# Shaping a nanobody to the helical face of a DUF3775 protein

A tryptophan, the only one in the chain, stands out on a helical face of the DUF3775 domain-containing protein from Pseudomonadaceae. Around it lies a mostly nonpolar patch bordered by acidic residues, and this is the site addressed by a 113-residue nanobody. All structures here are predictions, and every verdict on binding is computed from them rather than measured.

Target sequence: MNHIKARIEALRKLVDEIKNAETIFERAALFAGIRGLADNLIDDESLNDFAKEKADNIRYHSAAALGLDFAGDHDAEAHLVWVYGDMDTLESAYD

Starting nanobody: DVQLQASGGGSVQAGGSLRLSCVASQNISIFYLVGWYRQVPGSQRERVALILNGQIYYAGSVEGRFTISRDNAKNSIYLQMNNLKPEDSAVYYCRAARKDDYWGQGTQVTVSS

In silico complex, binder last:
């Protein structure tokens, strides 16, 4: 529980930097960190499928929010809002 | 669905002030994003001021002149606009987002030189 919570807290810290990343290099480096932590959570057999889904959503929407992947009909801020929602939900599950 | 009703626009001389209000049909404290955008005909809607996950962001062209605020008890978002310039003339839209993205219908601001 505390080990998983610590990794979720680390992911939150990276998510909180999305709005501050300006250059393509900064955005790519930040996303590499987000993807790494999210993948680590997704691969952890002690997480239930719901929590893995939230980590996967965070990975997907963070890429779109950073302008590094397809955003569809939504702007970067919409995707970031969804990241915050999934992040809060994931944190609540392991509070 | 959330309804957003924007008001407070009007005509004012350059250097003047206006206060925009946006009233939501439900509790605004649940939204990760509340904010104001503006649009001039023929251009894309542009960010003016946001409260995003507790942090405030301004467009550079309005920083120091505009102040965004919210009053959760009144379900309201405000934009205080001081030292207005003709280039601030636009339709101003409020926005609130959590899962879905909600927009007000706009209020016109016209600044005469």
């Amino acid at each position: 529980m505390n080990h998983i919570k610590a990794r979720i807290e680390a992911l939150r810290k990276l998510v909180d930097e999305i709005k501050n990343a300006e250059t393509i290099f900064e955005r790519a480096a930040l996303f590499a960190g987000i993807r790494g932590l999210a993948d680590n959570l997704i691969d952890d057999e002690s997480l239930n499928d719901f929590a893995k889904e939230k980590a996967d959503n965070i990975r997907y929407h963070s890429a779109a929010a950073l302008g590094l992947d397809f955003a569809g009909d939504h702007d970067a801020e919409a995707h970031l809002v969804w990241v915050y929602g999934d992040m809060d939900t994931l944190e609540s599950a392991y509070d | 669905d959330v309804q957003l009703q924007a008001s407070g626009g009007g005509s004012v001389q350059a250097g003047g002030s206006l206060r925009l209000s946006c009233v939501a049909s439900q509790n605004i404290s649940i939204f990760y994003l509340v904010g104001w955008y503006r649009q001039v005909p023929g251009s894309q809607r542009e960010r003016v001021a946001l409260i995003l996950n507790g942090q405030i962001y301004y467009a550079g062209s309005v920083e120091g002149r505009f102040t965004i605020s919210r009053d959760n008890a009144k379900n309201s978002i405000y934009l205080q606009m001081n030292n207005l310039k003709p280039e601030d003339s636009a339709v101003y839209y409020c926005r609130a987002a959590r899962k879905d993205d909600y927009w007000g219908q706009g209020t016109q601001v016209t600044v005469s030189s």

Residues are numbered sequentially along each chain, not by an antibody scheme. The tryptophan is the target's Trp82, which shares its helical stretch with Glu77, Ala78, Leu80, Val81, Tyr84, Gly85, Asp86 and Asp88. Asp75 lies in an adjoining loop, and Lys19 belongs to another helix.

In the starting model, the nanobody's CDR1 covers the target from Glu77 to Asp88, CDR2 meets Lys19, Glu77, Leu80 and Tyr84, and CDR3 reaches Asp75, Val81 and Trp82. All mutations are in the nanobody. Each mutant is built from the running best, initially the starting design, and compared with it.

## 1. Asparagine 53 to valine

Asn53, in CDR2, rests against the target's Tyr84. Changing it to valine is predicted to weaken binding. Valine still touches Tyr84, but the nanobody's Leu52 loses the target's Lys19 and Tyr84, and among the other shifts its Gln55 picks up Lys19. A branched side chain may unsettle the loop.

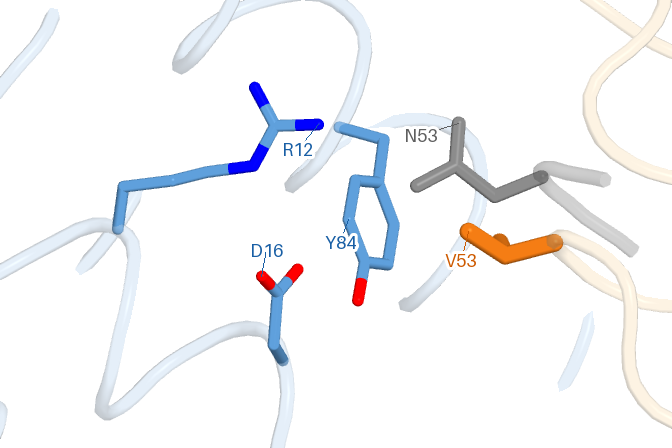
Asparagine 53 to valine near target Arg12, Asp16 and Tyr84, with the old side chain in gray, the new one in orange and target residues in blue. Each close-up shows one of several predicted models, with close polar atoms joined by dashes; the text goes by what most predictions agree on, which may be fewer bonds.

## 2. Asparagine 53 to aspartate

This mutation keeps the shape of the residue beside the target's Tyr84 but adds a negative charge. The mutant ranks far worse, and no reliable binding mode emerges. A carboxylate may be unwelcome on such an acidic target, or the loop may depend on the amide.

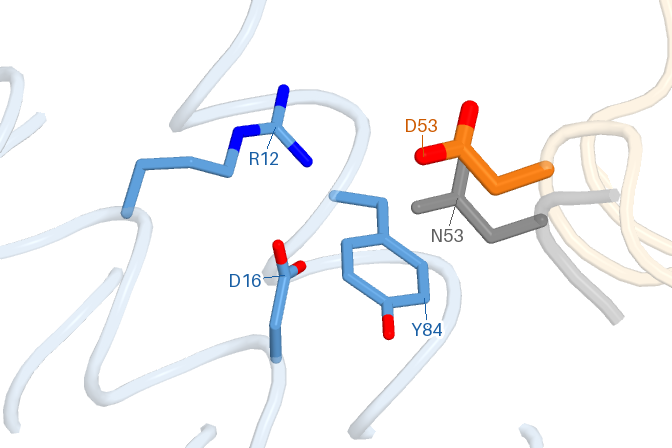
Asparagine 53 to aspartate, with target Arg12, Asp16 and Tyr84.

## 3. Tyrosine 32 to leucine and arginine 98 to histidine

Tyr32, in CDR1, lies across the target's Val81, Tyr84 and Gly85 and hydrogen-bonds to Asp88. Arg98, in CDR3, only grazes target Val81 and Trp82. Together, leucine at 32 and histidine at 98 have a strongly negative predicted effect, leaving the nanobody's placement uncertain. Leucine cannot hydrogen-bond to Asp88, but the paired mutations prevent blaming either alone.

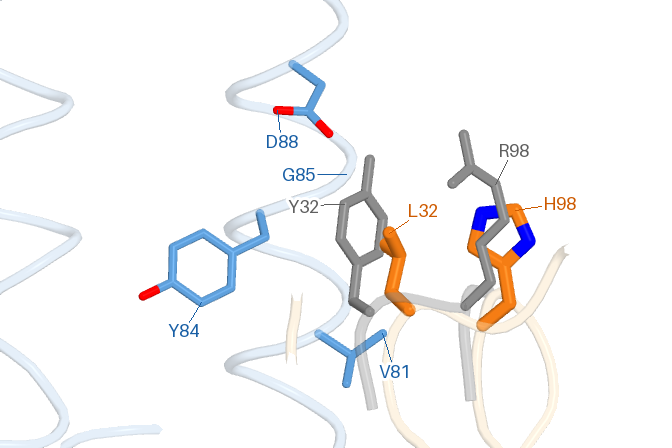
Tyrosine 32 to leucine and arginine 98 to histidine, with target Val81, Tyr84, Gly85 and Asp88.

## 4. Arginine 95 to threonine and alanine 97 to tyrosine

Both positions are in CDR3, where Arg95 forms a salt bridge with the target's Asp75 and Ala97 touches its Val81. With threonine and tyrosine in their places, the mutant scores far below the running best and has no dependable docked structure. Lost charge pairing, added bulk or both could be responsible.

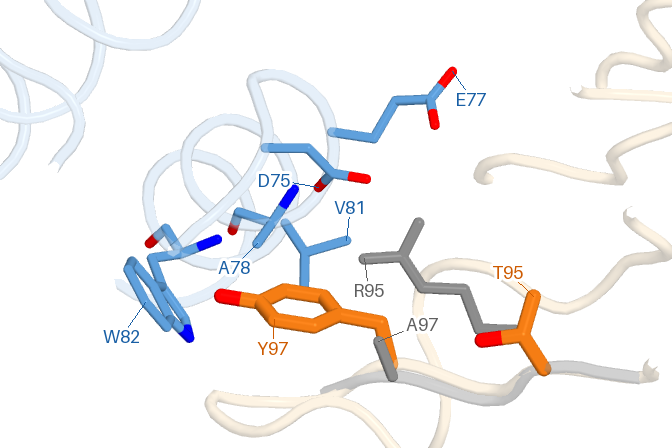
Arginine 95 to threonine and alanine 97 to tyrosine, laid onto the earlier design's pose, with target Asp75, Glu77, Ala78, Val81 and Trp82.

## 5. Asparagine 53 to tryptophan

Here a large aromatic side chain replaces the small amide next to the target's Tyr84. The mutation is predicted to destabilize the complex severely, and the model settles on no convincing arrangement. Since branched, acidic and bulky replacements all lose, this position probably suits something compact, neutral and polar.

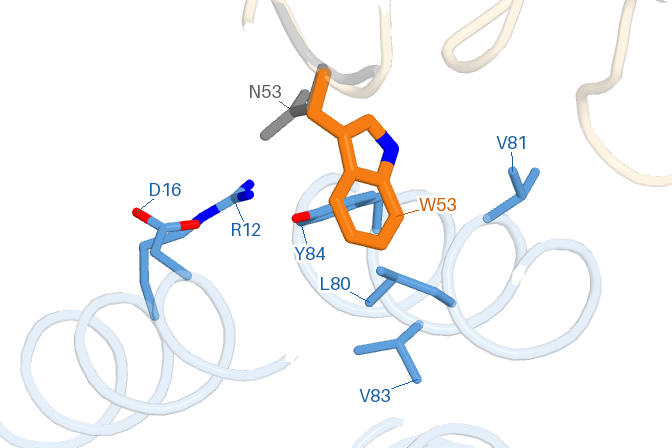
Asparagine 53 to tryptophan, laid onto the earlier design's pose, with target Arg12, Asp16, Leu80, Val81, Val83 and Tyr84.

## 6. Tyrosine 32 to glutamate

Glutamate replaces the CDR1 ring that covers the target's Val81, Tyr84 and Gly85 and hydrogen-bonds to Asp88. Predicted binding weakens sharply, with no trustworthy pose to inspect. The likely cause is repulsion from Asp88, compounded by poorer cover for the nonpolar patch.

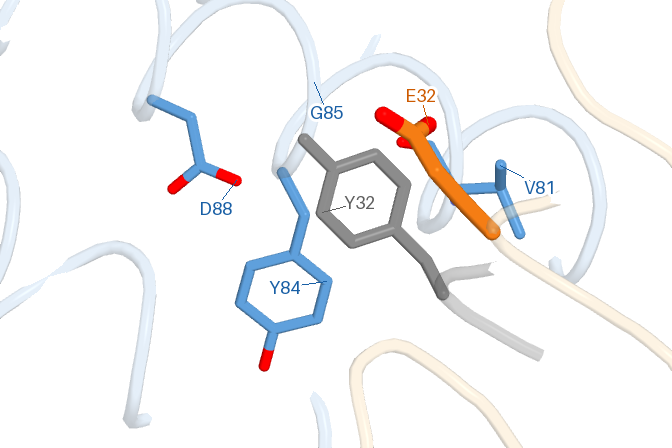
Tyrosine 32 to glutamate, with target Val81, Tyr84, Gly85 and Asp88.

## 7. Alanine 97 to leucine

Ala97 offers the target's Val81 only a methyl group. Lengthening it to leucine is predicted to strengthen binding, and this mutant becomes the running best. Leu97 reaches target Ala78 as well as Val81, while the neighboring Arg98 gains a backbone hydrogen bond to target Trp82. Leucine appears to fill a nonpolar space that alanine leaves open.

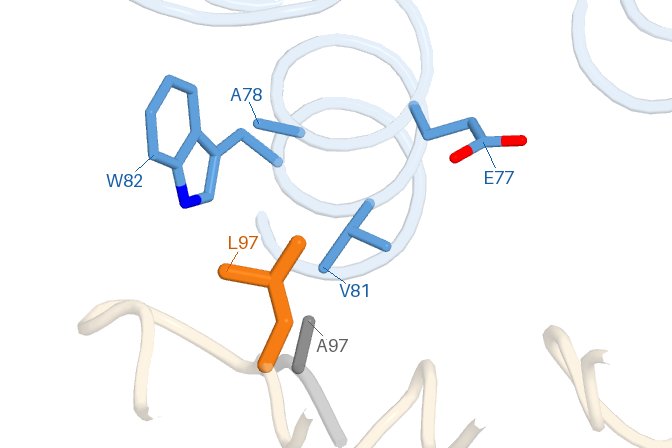
Alanine 97 to leucine, with target Glu77, Ala78, Val81 and Trp82.

## 8. Tyrosine 32 to leucine

With Leu97 in place, leucine alone replaces the tyrosine that spans target Val81, Tyr84, Gly85 and Asp88. The mutant ranks worse. Leu32 keeps Val81 and Tyr84 but loses Gly85 and Asp88, including the hydrogen bond. Nonpolar contact seems to be only part of this position's job, the rest being a polar tip that reaches the aspartate.

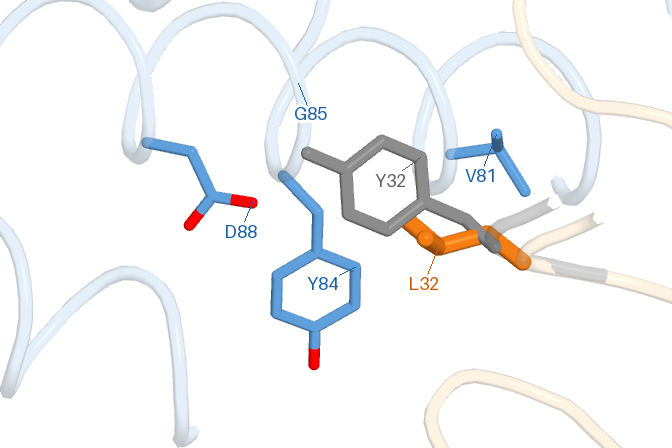
Tyrosine 32 to leucine, with target Val81, Tyr84, Gly85 and Asp88.

## 9. Leucine 97 to tyrosine

Leu97 nestles against the target's Ala78 and Val81. Substituting tyrosine drops the mutant far below the running best, and its docking becomes unreliable. The ring is probably too large for the space, which could also have contributed to the result of mutant 4.

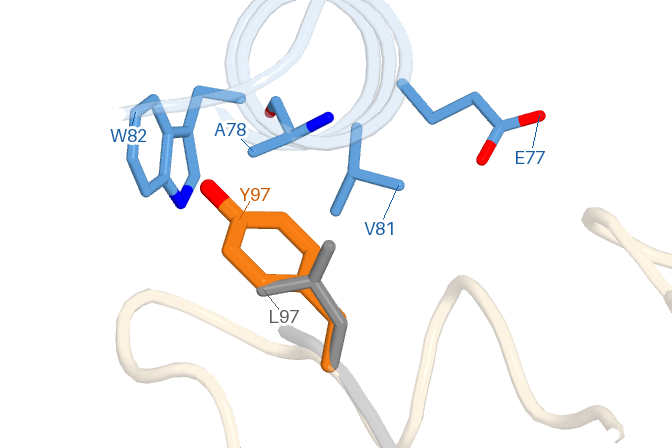
Leucine 97 to tyrosine, laid onto the earlier design's pose, with target Glu77, Ala78, Val81 and Trp82.

## 10. Leucine 97 to phenylalanine

Phenylalanine brings a ring without a hydroxyl to the same contact with target Ala78 and Val81. The predicted effect is strongly negative, and no credible complex results. Because both aromatics fare badly, the obstacle seems to be the bulk and rigidity of the ring rather than tyrosine's polar tip.

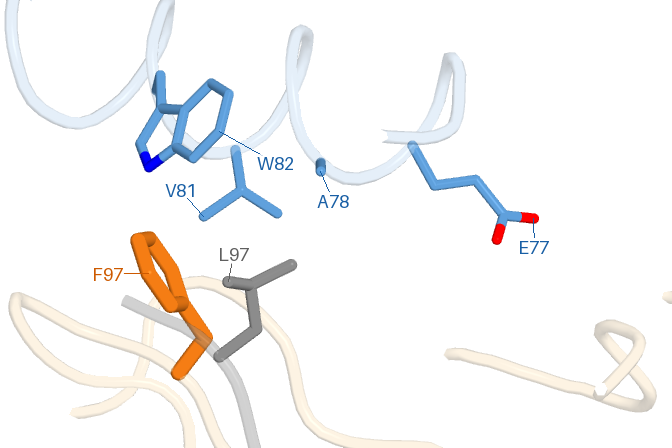
Leucine 97 to phenylalanine, with target Glu77, Ala78, Val81 and Trp82.

## 11. Arginine 95 to tyrosine

In the running best, Arg95 forms salt bridges with the target's Asp75 and Glu77. Tyrosine here is predicted to weaken binding greatly, leaving the orientation of the nanobody unresolved. A neutral ring cannot balance this acidic corner, so the missing positive charge is a plausible explanation.

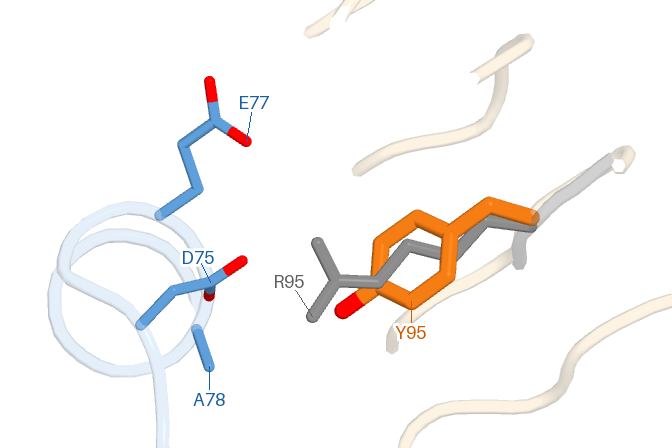
Arginine 95 to tyrosine, laid onto the earlier design's pose, with target Asp75, Glu77 and Ala78.

## 12. Tyrosine 32 to arginine and lysine 99 to tryptophan

Tyr32 covers target Val81, Tyr84 and Gly85 and hydrogen-bonds to Asp88, while Lys99, in CDR3, makes a backbone hydrogen bond to target Trp82. Arginine at 32 and tryptophan at 99 together are predicted to stabilize the complex, and both enter the running best.

Arg32 retains Val81 and Tyr84 and forms a salt bridge with Asp88. Trp99 keeps the backbone bond and lies against Trp82 and Gly85, the latter no longer touched by position 32. Arginine plausibly supplies both a nonpolar stem and a complementary charge, and the lack of a side chain on Gly85 may leave room for a flat ring. How the gain divides between the mutations is unknown.

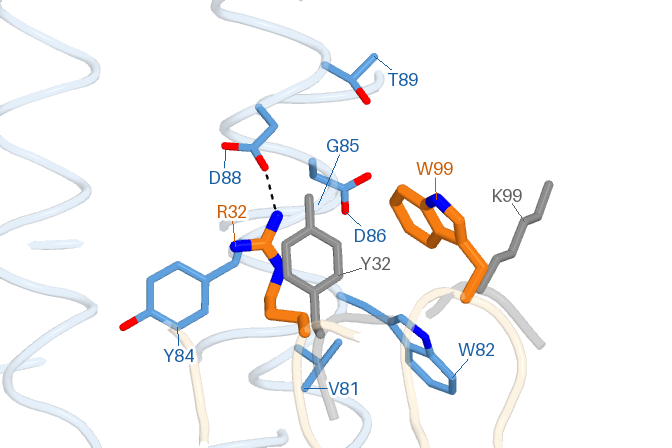
Tyrosine 32 to arginine and lysine 99 to tryptophan, with target Val81, Trp82, Tyr84, Gly85, Asp86, Asp88 and Thr89.

## 13. Tyrosine 57 to alanine and leucine 97 to asparagine

Tyr57, in CDR2, leans on the target's Lys19, and Leu97 meets its Ala78 and Val81. The mutant carrying alanine and asparagine at these positions ranks far worse. Ala57 makes no lasting contact. Asn97 keeps Val81 and hydrogen-bonds to target Trp82 but loses Ala78, while the nanobody's Leu33 and Leu50 lose target Glu77. The new bond apparently cannot repay the lost packing, although neither mutation is isolated.

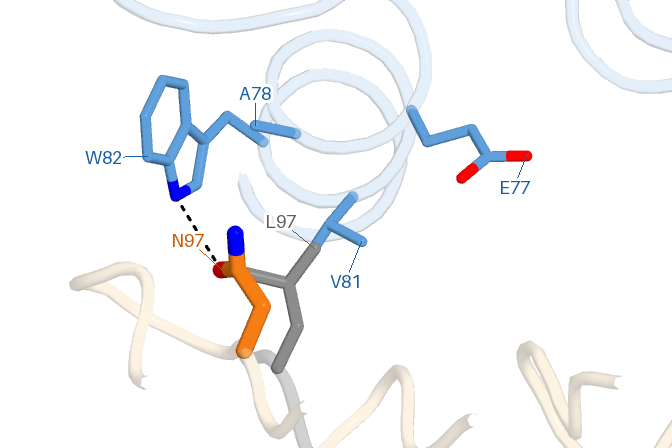
Leucine 97 to asparagine, with target Glu77, Ala78, Val81 and Trp82.

## 14. Arginine 98 to asparagine

Arg98 engages the target's Trp82 through a backbone hydrogen bond. The asparagine mutant scores above the running best and takes its place. Asn98 makes the same bond, so the contacts do not explain the gain. A shorter side chain might suit the conformation of CDR3, but that is conjecture.

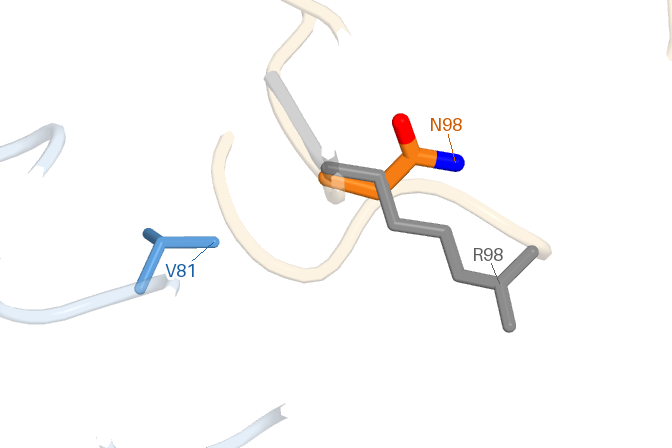
Arginine 98 to asparagine, with target Val81.

## 15. Tyrosine 57 to glutamate

An acidic side chain replaces the ring resting on the target's Lys19. Predicted binding is essentially unchanged, and Tyr57 stays. Glu57 touches Lys19 without forming a salt bridge. Elsewhere, the nanobody's Arg47 leaves the similarly charged Lys19, while its Asp101 approaches the target's Asp75, perhaps trading one repulsion for another. The ring seems dispensable, which hints that position 97 mattered more in mutant 13.

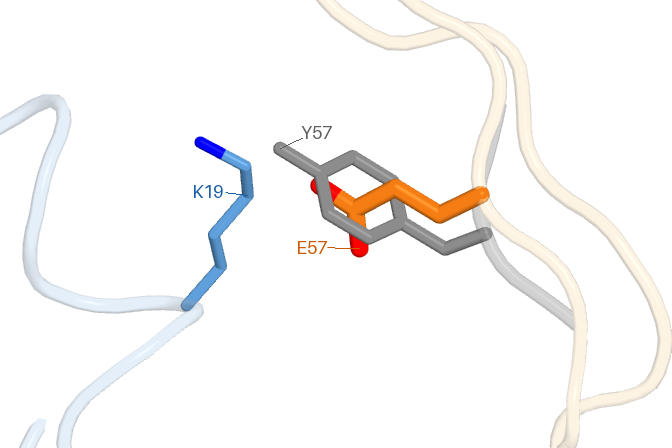
Tyrosine 57 to glutamate, with target Lys19.

## 16. Tryptophan 99 to leucine

In the running best, Trp99 lies over target Trp82, Gly85 and Asp86 and makes a backbone hydrogen bond to Trp82. The predicted effect of leucine is negative. The backbone bond survives, but the side-chain packing disappears, and a regained contact between the nanobody's Asn53 and target Tyr84 does not compensate. The breadth of the indole ring, rather than hydrophobicity alone, appears to matter.

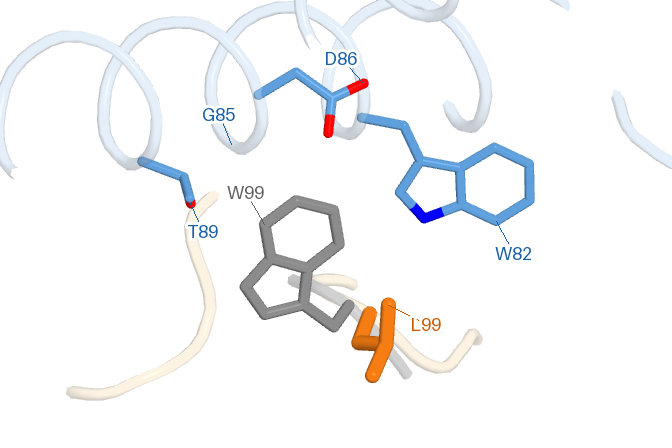
Tryptophan 99 to leucine, with target Trp82, Gly85, Asp86 and Thr89.

## 17. Isoleucine 30 to threonine

Ile30 belongs to CDR1 but has no persistent contact with the target. Changing it to threonine leaves the mutant about level with the running best, so isoleucine is retained. Threonine also stays clear of the target, which presumably explains why the added polarity matters so little.

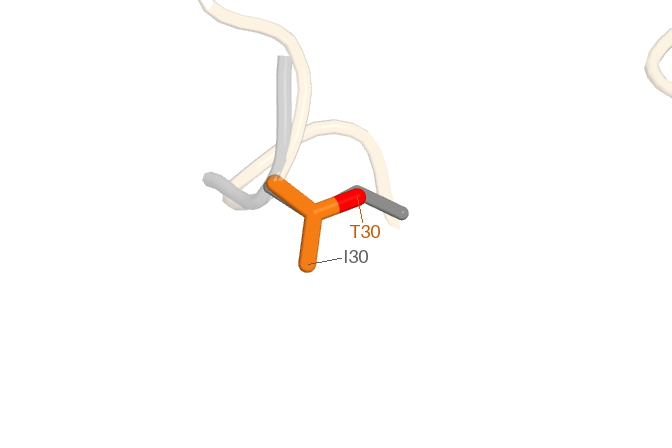
Isoleucine 30 to threonine, with no target residue near enough to be drawn.

## 18. Arginine 95 to valine

Valine puts a short, nonpolar side chain where Arg95 pairs with the target's Asp75. The mutant scores far below the running best and cannot be placed with confidence. Neutral replacements both large and small now give the same result, suggesting that the charge and reach of arginine anchor this end of the interface.

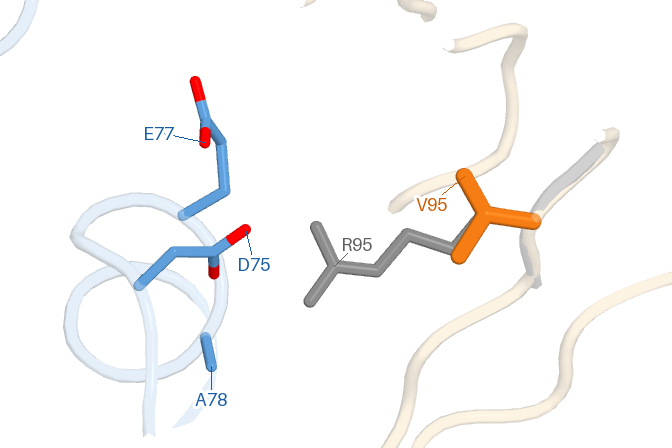
Arginine 95 to valine, laid onto the earlier design's pose, with target Asp75, Glu77 and Ala78.

## The best design and what the target asks of a binder

The best design overall is mutant 14, which carries tyrosine 32 to arginine, alanine 97 to leucine, arginine 98 to asparagine and lysine 99 to tryptophan. It ranks far better than the start, although confidence in its predicted interface is only moderate.

Final nanobody: DVQLQASGGGSVQAGGSLRLSCVASQNISIFRLVGWYRQVPGSQRERVALILNGQIYYAGSVEGRFTISRDNAKNSIYLQMNNLKPEDSAVYYCRALNWDDYWGQGTQVTVSS

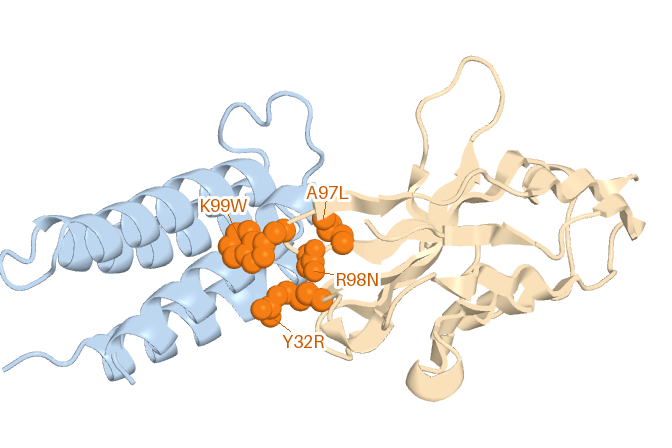
The whole final complex, with the target in pale blue, the nanobody in pale orange and the side chains that differ from the start as orange spheres.

The predictions favor a nonpolar center flanked by positive charges. At the center, nanobody position 97 needs a medium aliphatic side chain such as leucine against target Ala78 and Val81, and position 99 does better with tryptophan than leucine over target Trp82, Gly85 and Asp86. Positions 98 and 99 hold Trp82 through backbone hydrogen bonds, with asparagine preferred to arginine at 98. The nanobody's Leu33, Leu50 and Leu52 complete the packing along target Glu77, Leu80 and Val81, though they remain untested.

On one flank, the nanobody's Arg95 pairs with target Asp75, and its framework Arg47 with Glu77. On the other, position 32 should cover target Val81 and Tyr84 while offering Asp88 a hydrogen bond donor or a positive charge. Asparagine is best left at 53, whereas positions 30 and 57 show some latitude. The predictions count against aromatic rings at 97, neutral residues at 95, leucine at 32, branching or bulk at 53, and a negative charge at either 32 or 53.